The target was a Bacillales protein containing a domain like the C-terminal domain of light-independent protochlorophyllide reductase subunit B; the sequence used may represent just one domain. Its binding site combined a largely nonpolar helical surface with adjoining proline-containing loops, and the binder was a 114-residue nanobody (VHH).

Target sequence: MKWQDESAQLLDELMKPLPVFVRPMAKKSIKSKVEQVAQQAGAEEVNKDHVVRGYIMAAPDKSRAVTALEANQIDLSPYADLLK

Starting nanobody: QVQLQESGGGLVQAGGSLRLSCAASGSLGSINFMGWYRQAPGKQREFVAISFGGETIYAGSVKGRFTISRDNAKNTVYLQMNSLEPEDTAVYYCNVILLASQYWGQGTQVTVSA

Backbone model:
Amino acid sequence: MKWQDESAQLLDELMKPLPVFVRPMAKKSIKSKVEQVAQQAGAEEVNKDHVVRGYIMAAPDKSRAVTALEANQIDLSPYADLLK
Amino acid sequence: QVQLQESGGGLVQAGGSLRLSCAASGSLGSINFMGWYRQAPGKQREFVAISFGGETIYAGSVKGRFTISRDNAKNTVYLQMNSLEPEDTAVYYCNVILLASQYWGQGTQVTVSA
Repeated sequence: MKWQDESAQLLDELMKPLPVFVRPMAKKSIKSKVEQVAQQAGAEEVNKDHVVRGYIMAAPDKSRAVTALEANQIDLSPYADLLK
Repeated sequence: QVQLQESGGGLVQAGGSLRLSCAASGSLGSINFMGWYRQAPGKQREFVAISFGGETIYAGSVKGRFTISRDNAKNTVYLQMNSLEPEDTAVYYCNVILLASQYWGQGTQVTVSA
């Protein structure tokens, strides 16, 4: 599935808090979740909204996910229901 | 919040075996690396083994002697340590890496006598 450049860049930034040696496996797994979100939305390519949604859905600790997204200047107001 | 409970450490003669266990409580989500590090006196903490999604990675010094496994129904990771050597003496730490967070156990002492 094709990814917009900003979306691929955001995913890479979100992986940086992880230890370096686990990043490839984590990225592969979260990339699969994000593509599922995009496909369910009927999209032909992955955008930043899909990345944010997939990241939140994969994170069991929403407060830590919020911290990571805010560090990447993501406006969280569109995602309030996912963050409940 | 994830809480970790380690067990299985102790004193063993060289050539012997031990099995460490670490049970995780709480929600782990779909990104959940579980593994082990160790720290010998006066040394930095070093990687031992990690498991995620059926994949495993071992430090070269333990490959072939140690086996990591998981019981996903119990959120528990195991480290089977065979052919133990005095150089394996260390505090062994359970490590859980989630997407946005990381957790460490309190450590369990493994002592291998000559």

All structures and outcomes described here were computed predictions, and none came from an affinity measurement. Numbering runs sequentially along each chain and follows no antibody scheme.

In the starting model, the nanobody's CDR1 and CDR2 loops, with framework residue Phe47, covered the target helix from Phe21 to Ser29. CDR3 reached target Pro19, Val22, Ile30, Tyr55, Ala58, Ala59 and Arg64. A script chose the mutations, all in the nanobody, and each candidate was made from and compared with the incumbent, the best design so far.

## Candidate 1

Phe33→Glu replaced a CDR1 ring that rested against target Val22, Met25 and Ala26. Predicted binding was greatly reduced, and the starting design remained the incumbent. No reliable complex emerged, probably because a nonpolar patch offers a carboxylate nothing in exchange for the water it loses on burial.

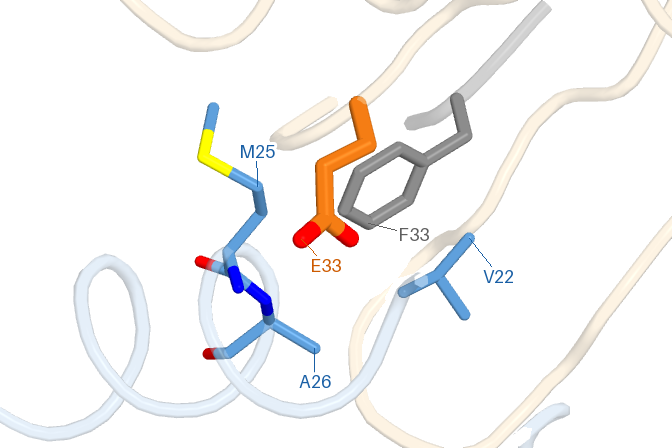
Phe33→Glu beside target Val22, Met25 and Ala26, with the old side chain gray, the new one orange and target residues blue. The close-ups each come from a single predicted structure, whose polar contacts are dashed; the discussion ignores those that don't recur across predictions.

## Candidate 2

Gly29→Ala + Glu55→Gly altered a CDR1 glycine that grazed target Pro60 and a CDR2 glutamate lying against target Met25. The candidate was expected to be a much weaker binder and was discarded. Its placement was uncertain. Removing one glycine and introducing another may have changed the preferred shapes of both loops, although the effects could not be separated.

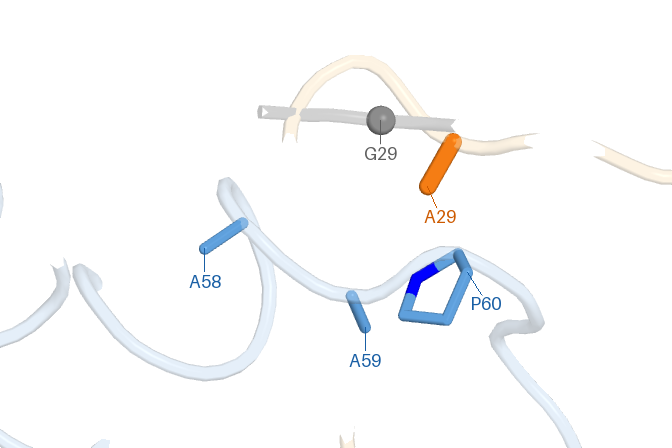
Gly29→Ala near target Ala58, Ala59 and Pro60.

## Candidate 3

Ile97→Leu + Leu99→Ile exchanged two CDR3 residues for their isomers. Ile97 had touched target Pro19 and Val22, while Leu99 sat among target Ile30, Tyr55, Ala58 and Ala59. Predicted affinity was higher, and this candidate became the incumbent.

In this model, Leu97 kept target Pro19, Ile99 kept target Ile30 and Tyr55, and nanobody Ala100 gained target Ala65. The mutated residues themselves acquired no new partners. Moving their branch points while preserving size and hydrophobicity may have let CDR3 settle differently, but neither mutation could be credited alone.

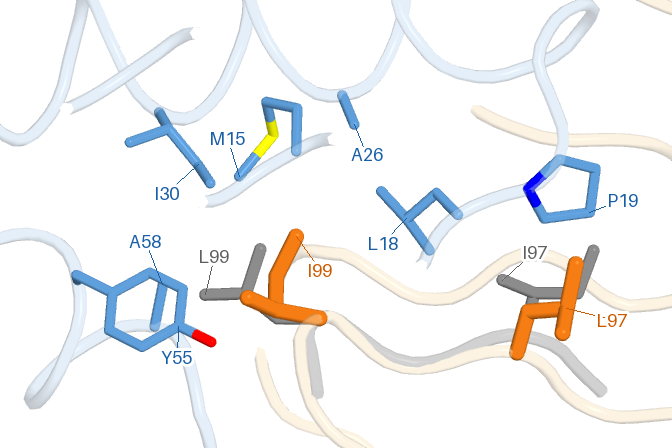
Ile97→Leu + Leu99→Ile among target residues including Pro19, Ile30, Tyr55 and Ala58.

## Candidate 4

In Gly29→Leu + Ile31→Phe + Ile57→Val, the glycine had bordered target Pro60, Ile31 of CDR1 had met target Ser29 and Ile30, and Ile57 of CDR2 had met target Phe21 and Met25. Predicted affinity fell sharply, so the incumbent stood. No dependable contacts could be assigned. The two enlarged CDR1 side chains may have crowded the interface, while valine offered less reach.

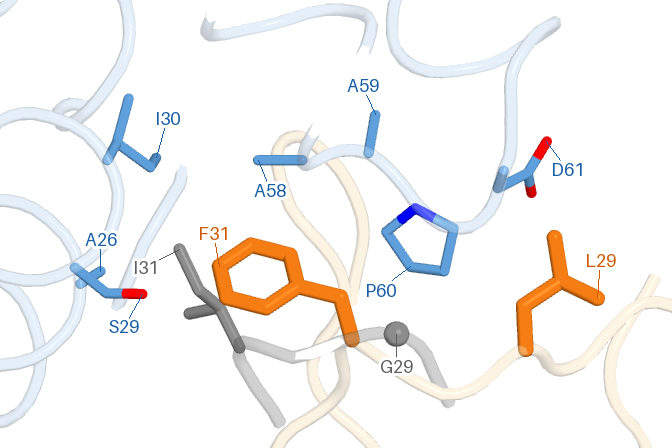
Gly29→Leu + Ile31→Phe with target Ser29, Ile30, Pro60 and their neighbours.

## Candidate 5

Leu98→Gly + Ile99→Leu changed adjacent CDR3 residues, the first touching target Pro60 and the second target Ile30 and Tyr55. The pair greatly reduced predicted binding and was not retained. The nanobody had no well-defined position on the target. Because the starting design had accommodated Leu99, suspicion fell more on Gly98, which removed a nonpolar side chain and could have loosened the loop.

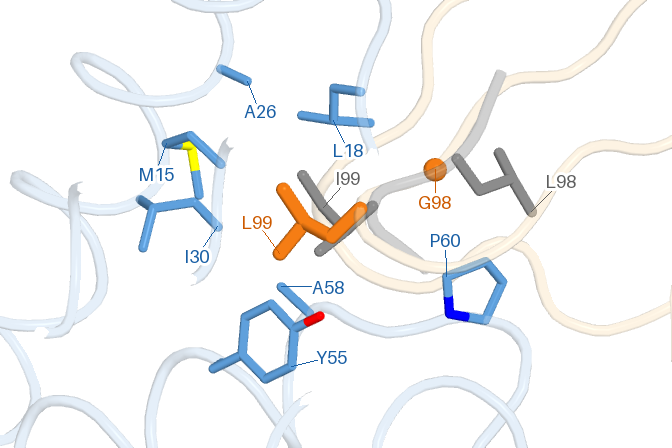
Leu98→Gly + Ile99→Leu near target Ile30, Tyr55, Ala58 and Pro60.

## Candidate 6

Ser27→Lys lengthened a CDR1 residue that made only glancing contact with target Pro60. Predicted binding improved, and Lys27 was carried forward in the new incumbent. The lysine also merely brushed Pro60, so the contacts did not explain the gain. A longer-range attraction to nearby target Asp61 was conceivable, but no salt bridge was identified.

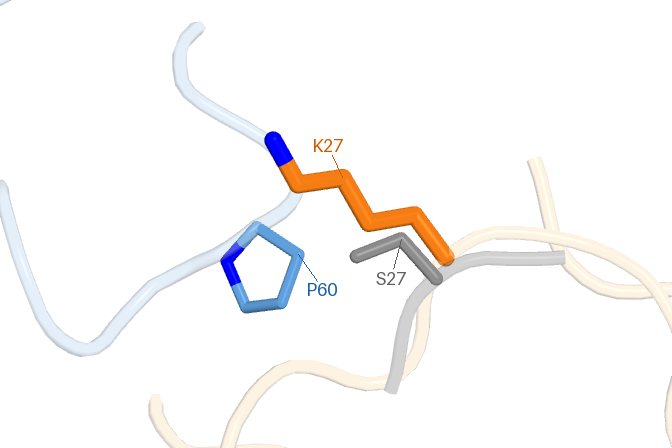
Ser27→Lys beside target Pro60.

## Candidate 7

Ser30→Thr + Ile50→Phe + Leu97→Ile changed one residue in each CDR. In the incumbent, Ser30 skimmed target Lys33, Ile50 touched target Val22, and Leu97 touched target Pro19 and Val22. Expected to be a stronger binder, this candidate took over as incumbent.

Thr30 had no persistent target contact, and the restored Ile97 kept Pro19 and Val22. Phe50 lay against target Phe21, as now did Tyr37 of the nanobody framework. A fuller aromatic enclosure of Phe21 was a plausible source of the gain, although Phe50 was never tested alone.

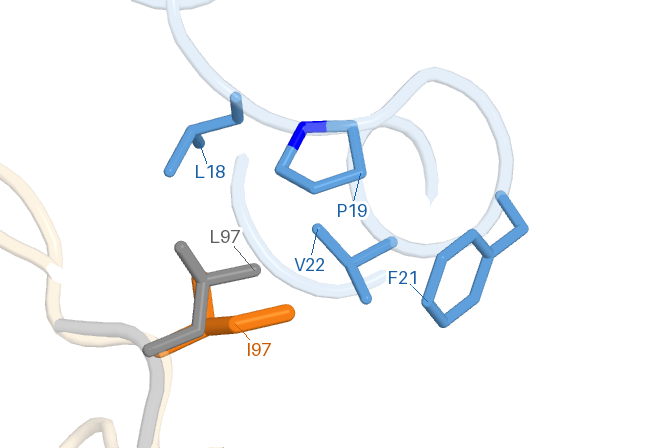
Leu97→Ile beside target Leu18, Pro19, Phe21 and Val22.

## Candidate 8

Phe33→Ile + Phe52→Trp + Ile97→Val altered the ring over target Val22, Met25 and Ala26, a CDR2 ring against target Ser29, and the isoleucine at target Pro19 and Val22. Predicted affinity was much lower, and the mutations were dropped. No convincing bound arrangement was found. All three replacements were hydrophobic, which suggested that this surface was sensitive to side-chain shape and size as well.

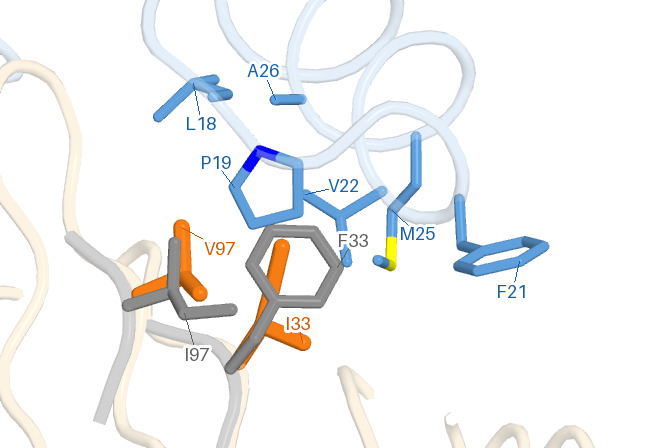
Phe33→Ile + Ile97→Val with target Pro19, Val22, Met25, Ala26 and nearby residues.

## Candidate 9

Leu28→Met + Ile97→His + Ser101→Ala involved a CDR1 leucine at the edge of target Pro60, the isoleucine against target Pro19 and Val22, and a CDR3 serine against target Arg64. A large reduction in predicted binding left the incumbent in place.

Met28 and Ala101 preserved their predecessors' contacts. His97 kept Pro19 but lost Val22, and nanobody Tyr37 parted from target Phe21. The polar imidazole was therefore the likeliest cause, at a position where both isoleucine and leucine had been accommodated.

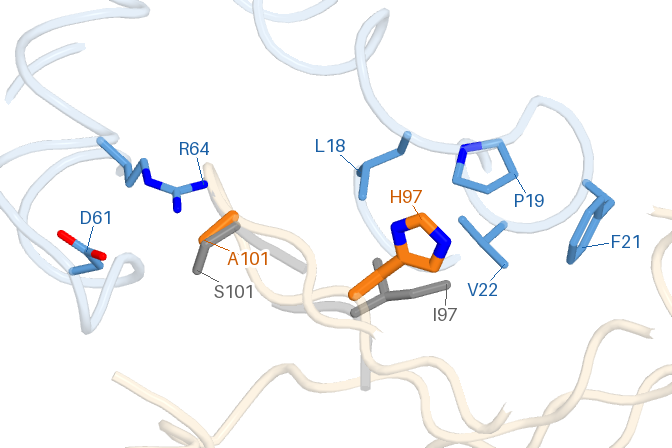
Ile97→His + Ser101→Ala near target Pro19, Phe21, Val22, Asp61 and Arg64.

## Candidate 10

Ile31→Leu + Phe33→Tyr + Ile97→Val affected the contacts with target Ser29 and Ile30, with Val22, Met25 and Ala26, and with Pro19 and Val22, respectively. The result was predicted to be a far weaker binder and was set aside. Its binding geometry was unresolved. A buried tyrosine hydroxyl or a gap left by the shorter valine could have contributed.

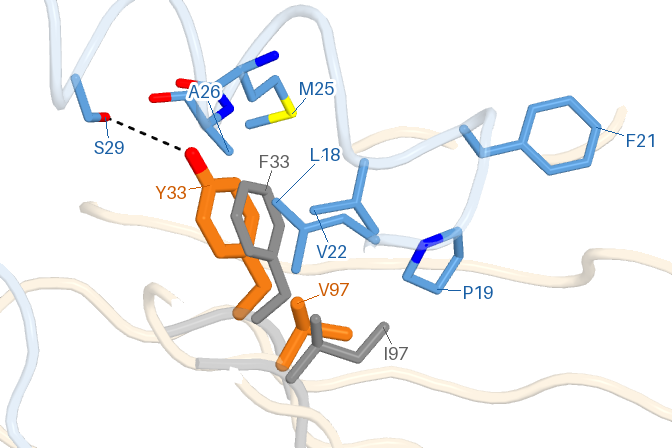
Phe33→Tyr + Ile97→Val beside target Pro19, Val22, Met25, Ala26 and Ser29.

## Candidate 11

Lys27→Val + Leu28→Phe + Phe33→Trp lay entirely within CDR1. The first two residues had lightly touched target Pro60, and Phe33 had covered target Val22, Met25 and Ala26. Predicted affinity dropped steeply, and the incumbent was kept. The complex could not be modelled with confidence. Tryptophan may have been too large at position 33, but the candidate also gave up the previously favorable Lys27.

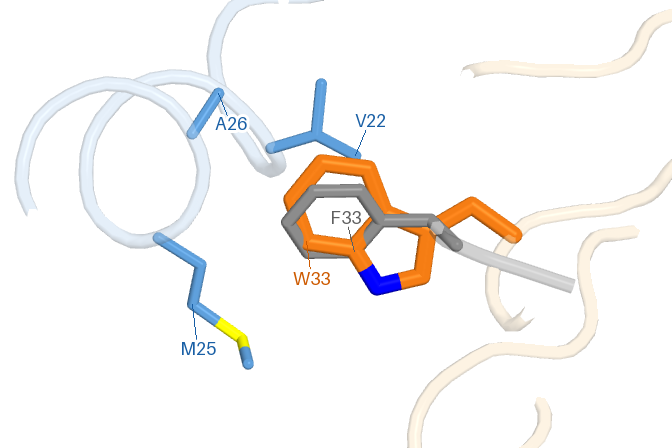
Phe33→Trp with target Val22, Met25 and Ala26.

## Candidate 12

Leu28→Arg + Phe52→Leu + Glu55→Val replaced the leucine skirting target Pro60 and the CDR2 residues against target Ser29 and Met25, respectively. Predicted binding was strongly reduced, and none was adopted. Without a trustworthy placement, the cause remained open. Losing the flat ring at position 52 and shortening position 55 might have spoiled the fit of CDR2 along the helix.

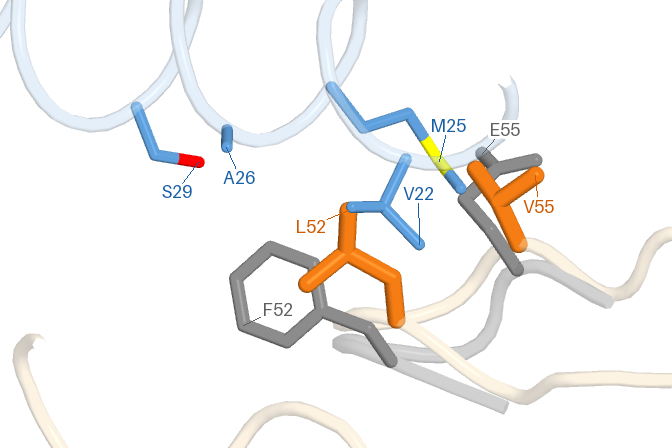
Phe52→Leu + Glu55→Val, superimposed on the incumbent's pose, with target Val22, Met25, Ala26 and Ser29.

## Candidate 13

Gly29→Ser + Ile99→Thr + Ala100→Leu changed the glycine near target Pro60 and two CDR3 residues. In this incumbent, Ile99 touched target Ile30, Tyr55, Ala58 and Ala59, and Ala100 touched target Arg64 and Ala65. The candidate was rejected with a much lower predicted affinity. Its interface was undefined. Threonine would have brought a hydroxyl into a largely nonpolar pocket, and leucine may have exceeded the room available at position 100.

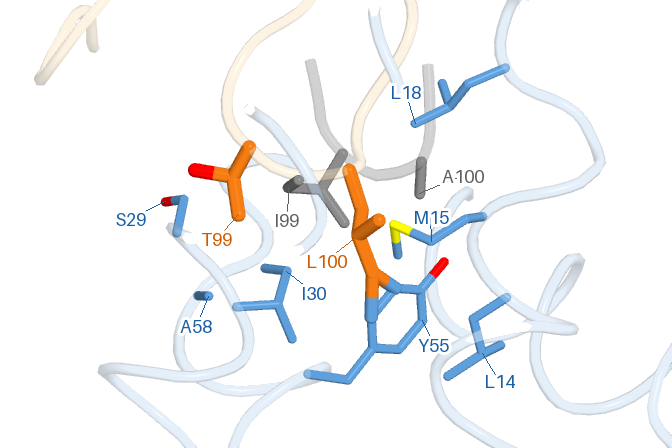
Ile99→Thr + Ala100→Leu among target residues including Leu18, Ile30, Tyr55 and Ala58.

## Candidate 14

Leu98→Val + Ile99→Met altered the CDR3 contact with target Pro60 and the residue seated among target Ile30, Tyr55, Ala58 and Ala59. This design was expected to bind much more weakly and was not carried forward.

The nanobody shifted on the target. Val98 retained Pro60, but Met99 touched target Ser29 and Ile30, leaving Tyr55, Ala58 and Ala59. Nanobody Ile97 gained target Leu18, and Ala100 gained target Met15 and Ile30. Meanwhile, nanobody Ile31, Phe33 and Tyr37 lost target Ile30, Ala26 and Phe21, respectively. The longer, unbranched methionine may have displaced CDR3, with the new contacts failing to compensate for those lost.

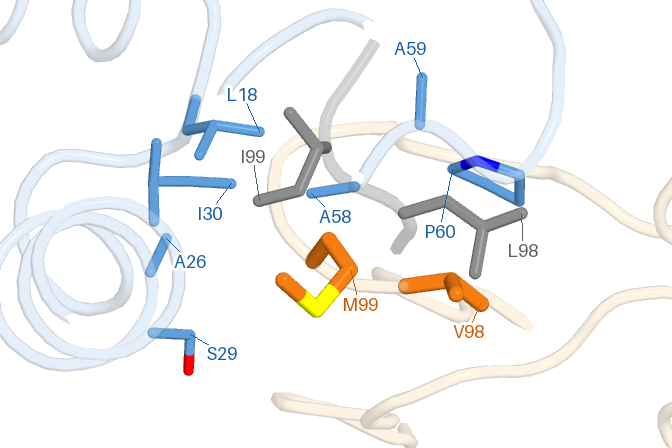
Leu98→Val + Ile99→Met near target Ser29, Ile30, Ala58, Ala59 and Pro60.

## Candidate 15

Phe33→Ile, this time alone, replaced the ring spanning target Val22, Met25 and Ala26. Predicted binding was greatly reduced, so Phe33 stayed.

Ile33 reached Val22 and Met25 but not Ala26. Nanobody Phe50 gained target Val22, whereas Glu55 lost target Met25 and Ile57 lost target Phe21. The broad ring thus appeared both to cover the helix and to support the neighbouring CDR2 contacts. This mutation alone could account for much of the loss in candidate 8.

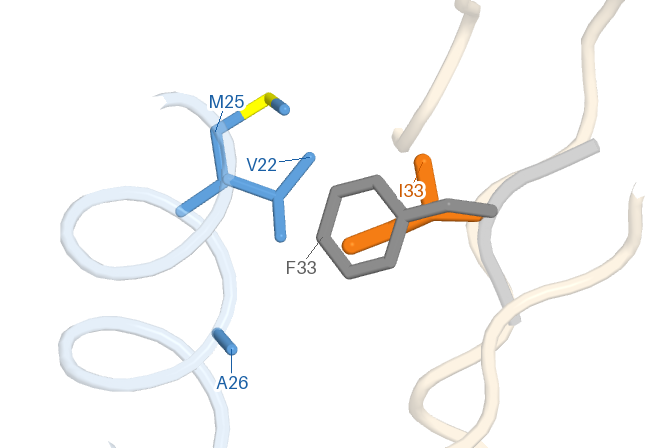
Phe33→Ile beside target Val22, Met25 and Ala26.

## Candidate 16

Ala100→Trp enlarged the CDR3 residue adjoining target Arg64 and Ala65. Predicted affinity was far lower, and the alanine was retained. No credible binding mode was obtained. An indole probably could not fit where a methyl group had approached the helix, consistent with the outcome of the Leu100-containing candidate 13.

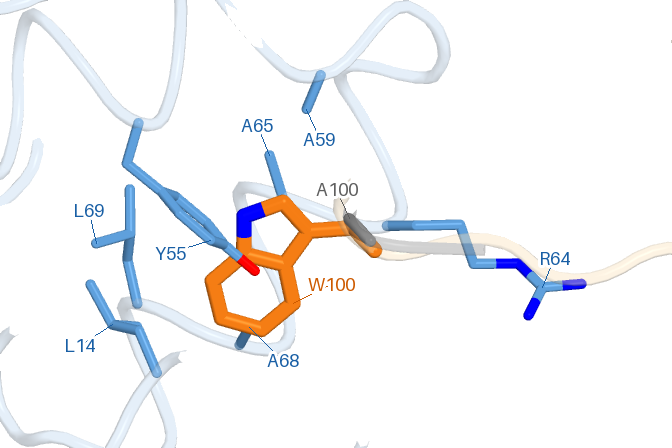
Ala100→Trp, superimposed on the incumbent's pose, near target Tyr55, Arg64, Ala65, Ala68 and Leu69.

## Candidate 17

Ile31→Leu + Phe52→Thr + Ile99→Val spanned all three CDRs. Ile31 had touched target Ser29 and Ile30, Phe52 target Ser29, and Ile99 target Ile30, Tyr55, Ala58 and Ala59. A much weaker binder was predicted, and the incumbent remained.

Leu31 and Val99 kept the same partners, while Thr52 touched target Met25 instead of Ser29. Loss of the aromatic surface at position 52 was a likely contributor, although the other two residues could have fitted less snugly without changing partners.

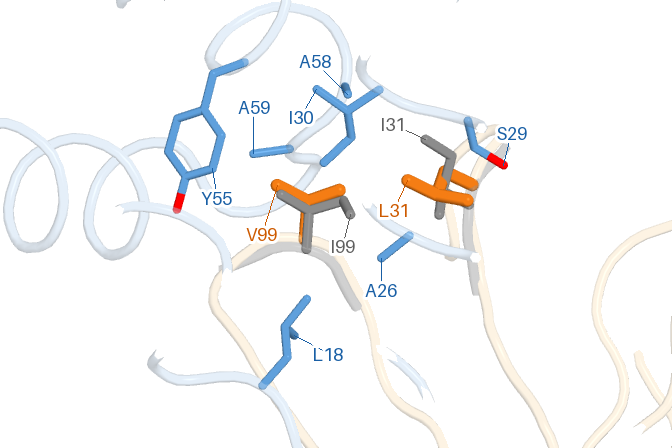
Ile31→Leu + Ile99→Val with target Ser29, Ile30, Tyr55, Ala58 and Ala59.

## Final design and target preferences

Candidate 7 was the best design overall, with predicted binding greatly improved over the start. It carried Ser27→Lys + Ser30→Thr + Ile50→Phe + Leu99→Ile, position 97 having returned to isoleucine.

Final nanobody: QVQLQESGGGLVQAGGSLRLSCAASGKLGTINFMGWYRQAPGKQREFVAFSFGGETIYAGSVKGRFTISRDNAKNTVYLQMNSLEPEDTAVYYCNVILIASQYWGQGTQVTVSA

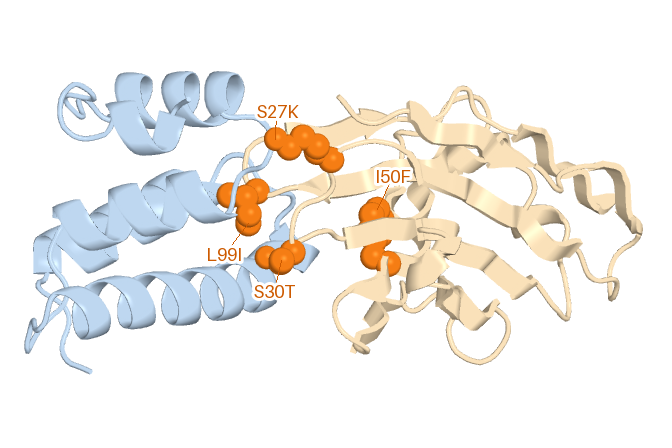
The final complex, with the target pale blue, the nanobody pale orange and side chains that differ from the start shown as orange spheres.

The predictions favored an aromatic face against the target helix bearing Phe21. Nanobody Phe33, over target Val22, Met25 and Ala26, had the clearest support, since both a charged and an aliphatic replacement greatly lowered predicted affinity on their own. Nanobody Tyr37, Phe47, Phe50 and Ile57 surrounded target Phe21, while Ile31 and Phe52 met target Ser29 and Glu55 met target Met25.

In CDR3, the predictions favored branched nonpolar residues: isoleucine or leucine at 97 against target Pro19 and Val22, leucine at 98 against target Pro60, and isoleucine at 99 among target Ile30, Tyr55, Ala58 and Ala59. These preferences were inferred from combined mutations. Single mutations supported a small residue, alanine, at 100 beside target Arg64 and Ala65, and lysine at the peripheral CDR1 position 27.

The changes to avoid, according to the predictions, were replacing Phe33 and adding bulk at 100. With less certainty, they also included polar side chains at 97 or 99, methionine at 99, and replacement of nanobody Gly29, Phe52 or Leu98.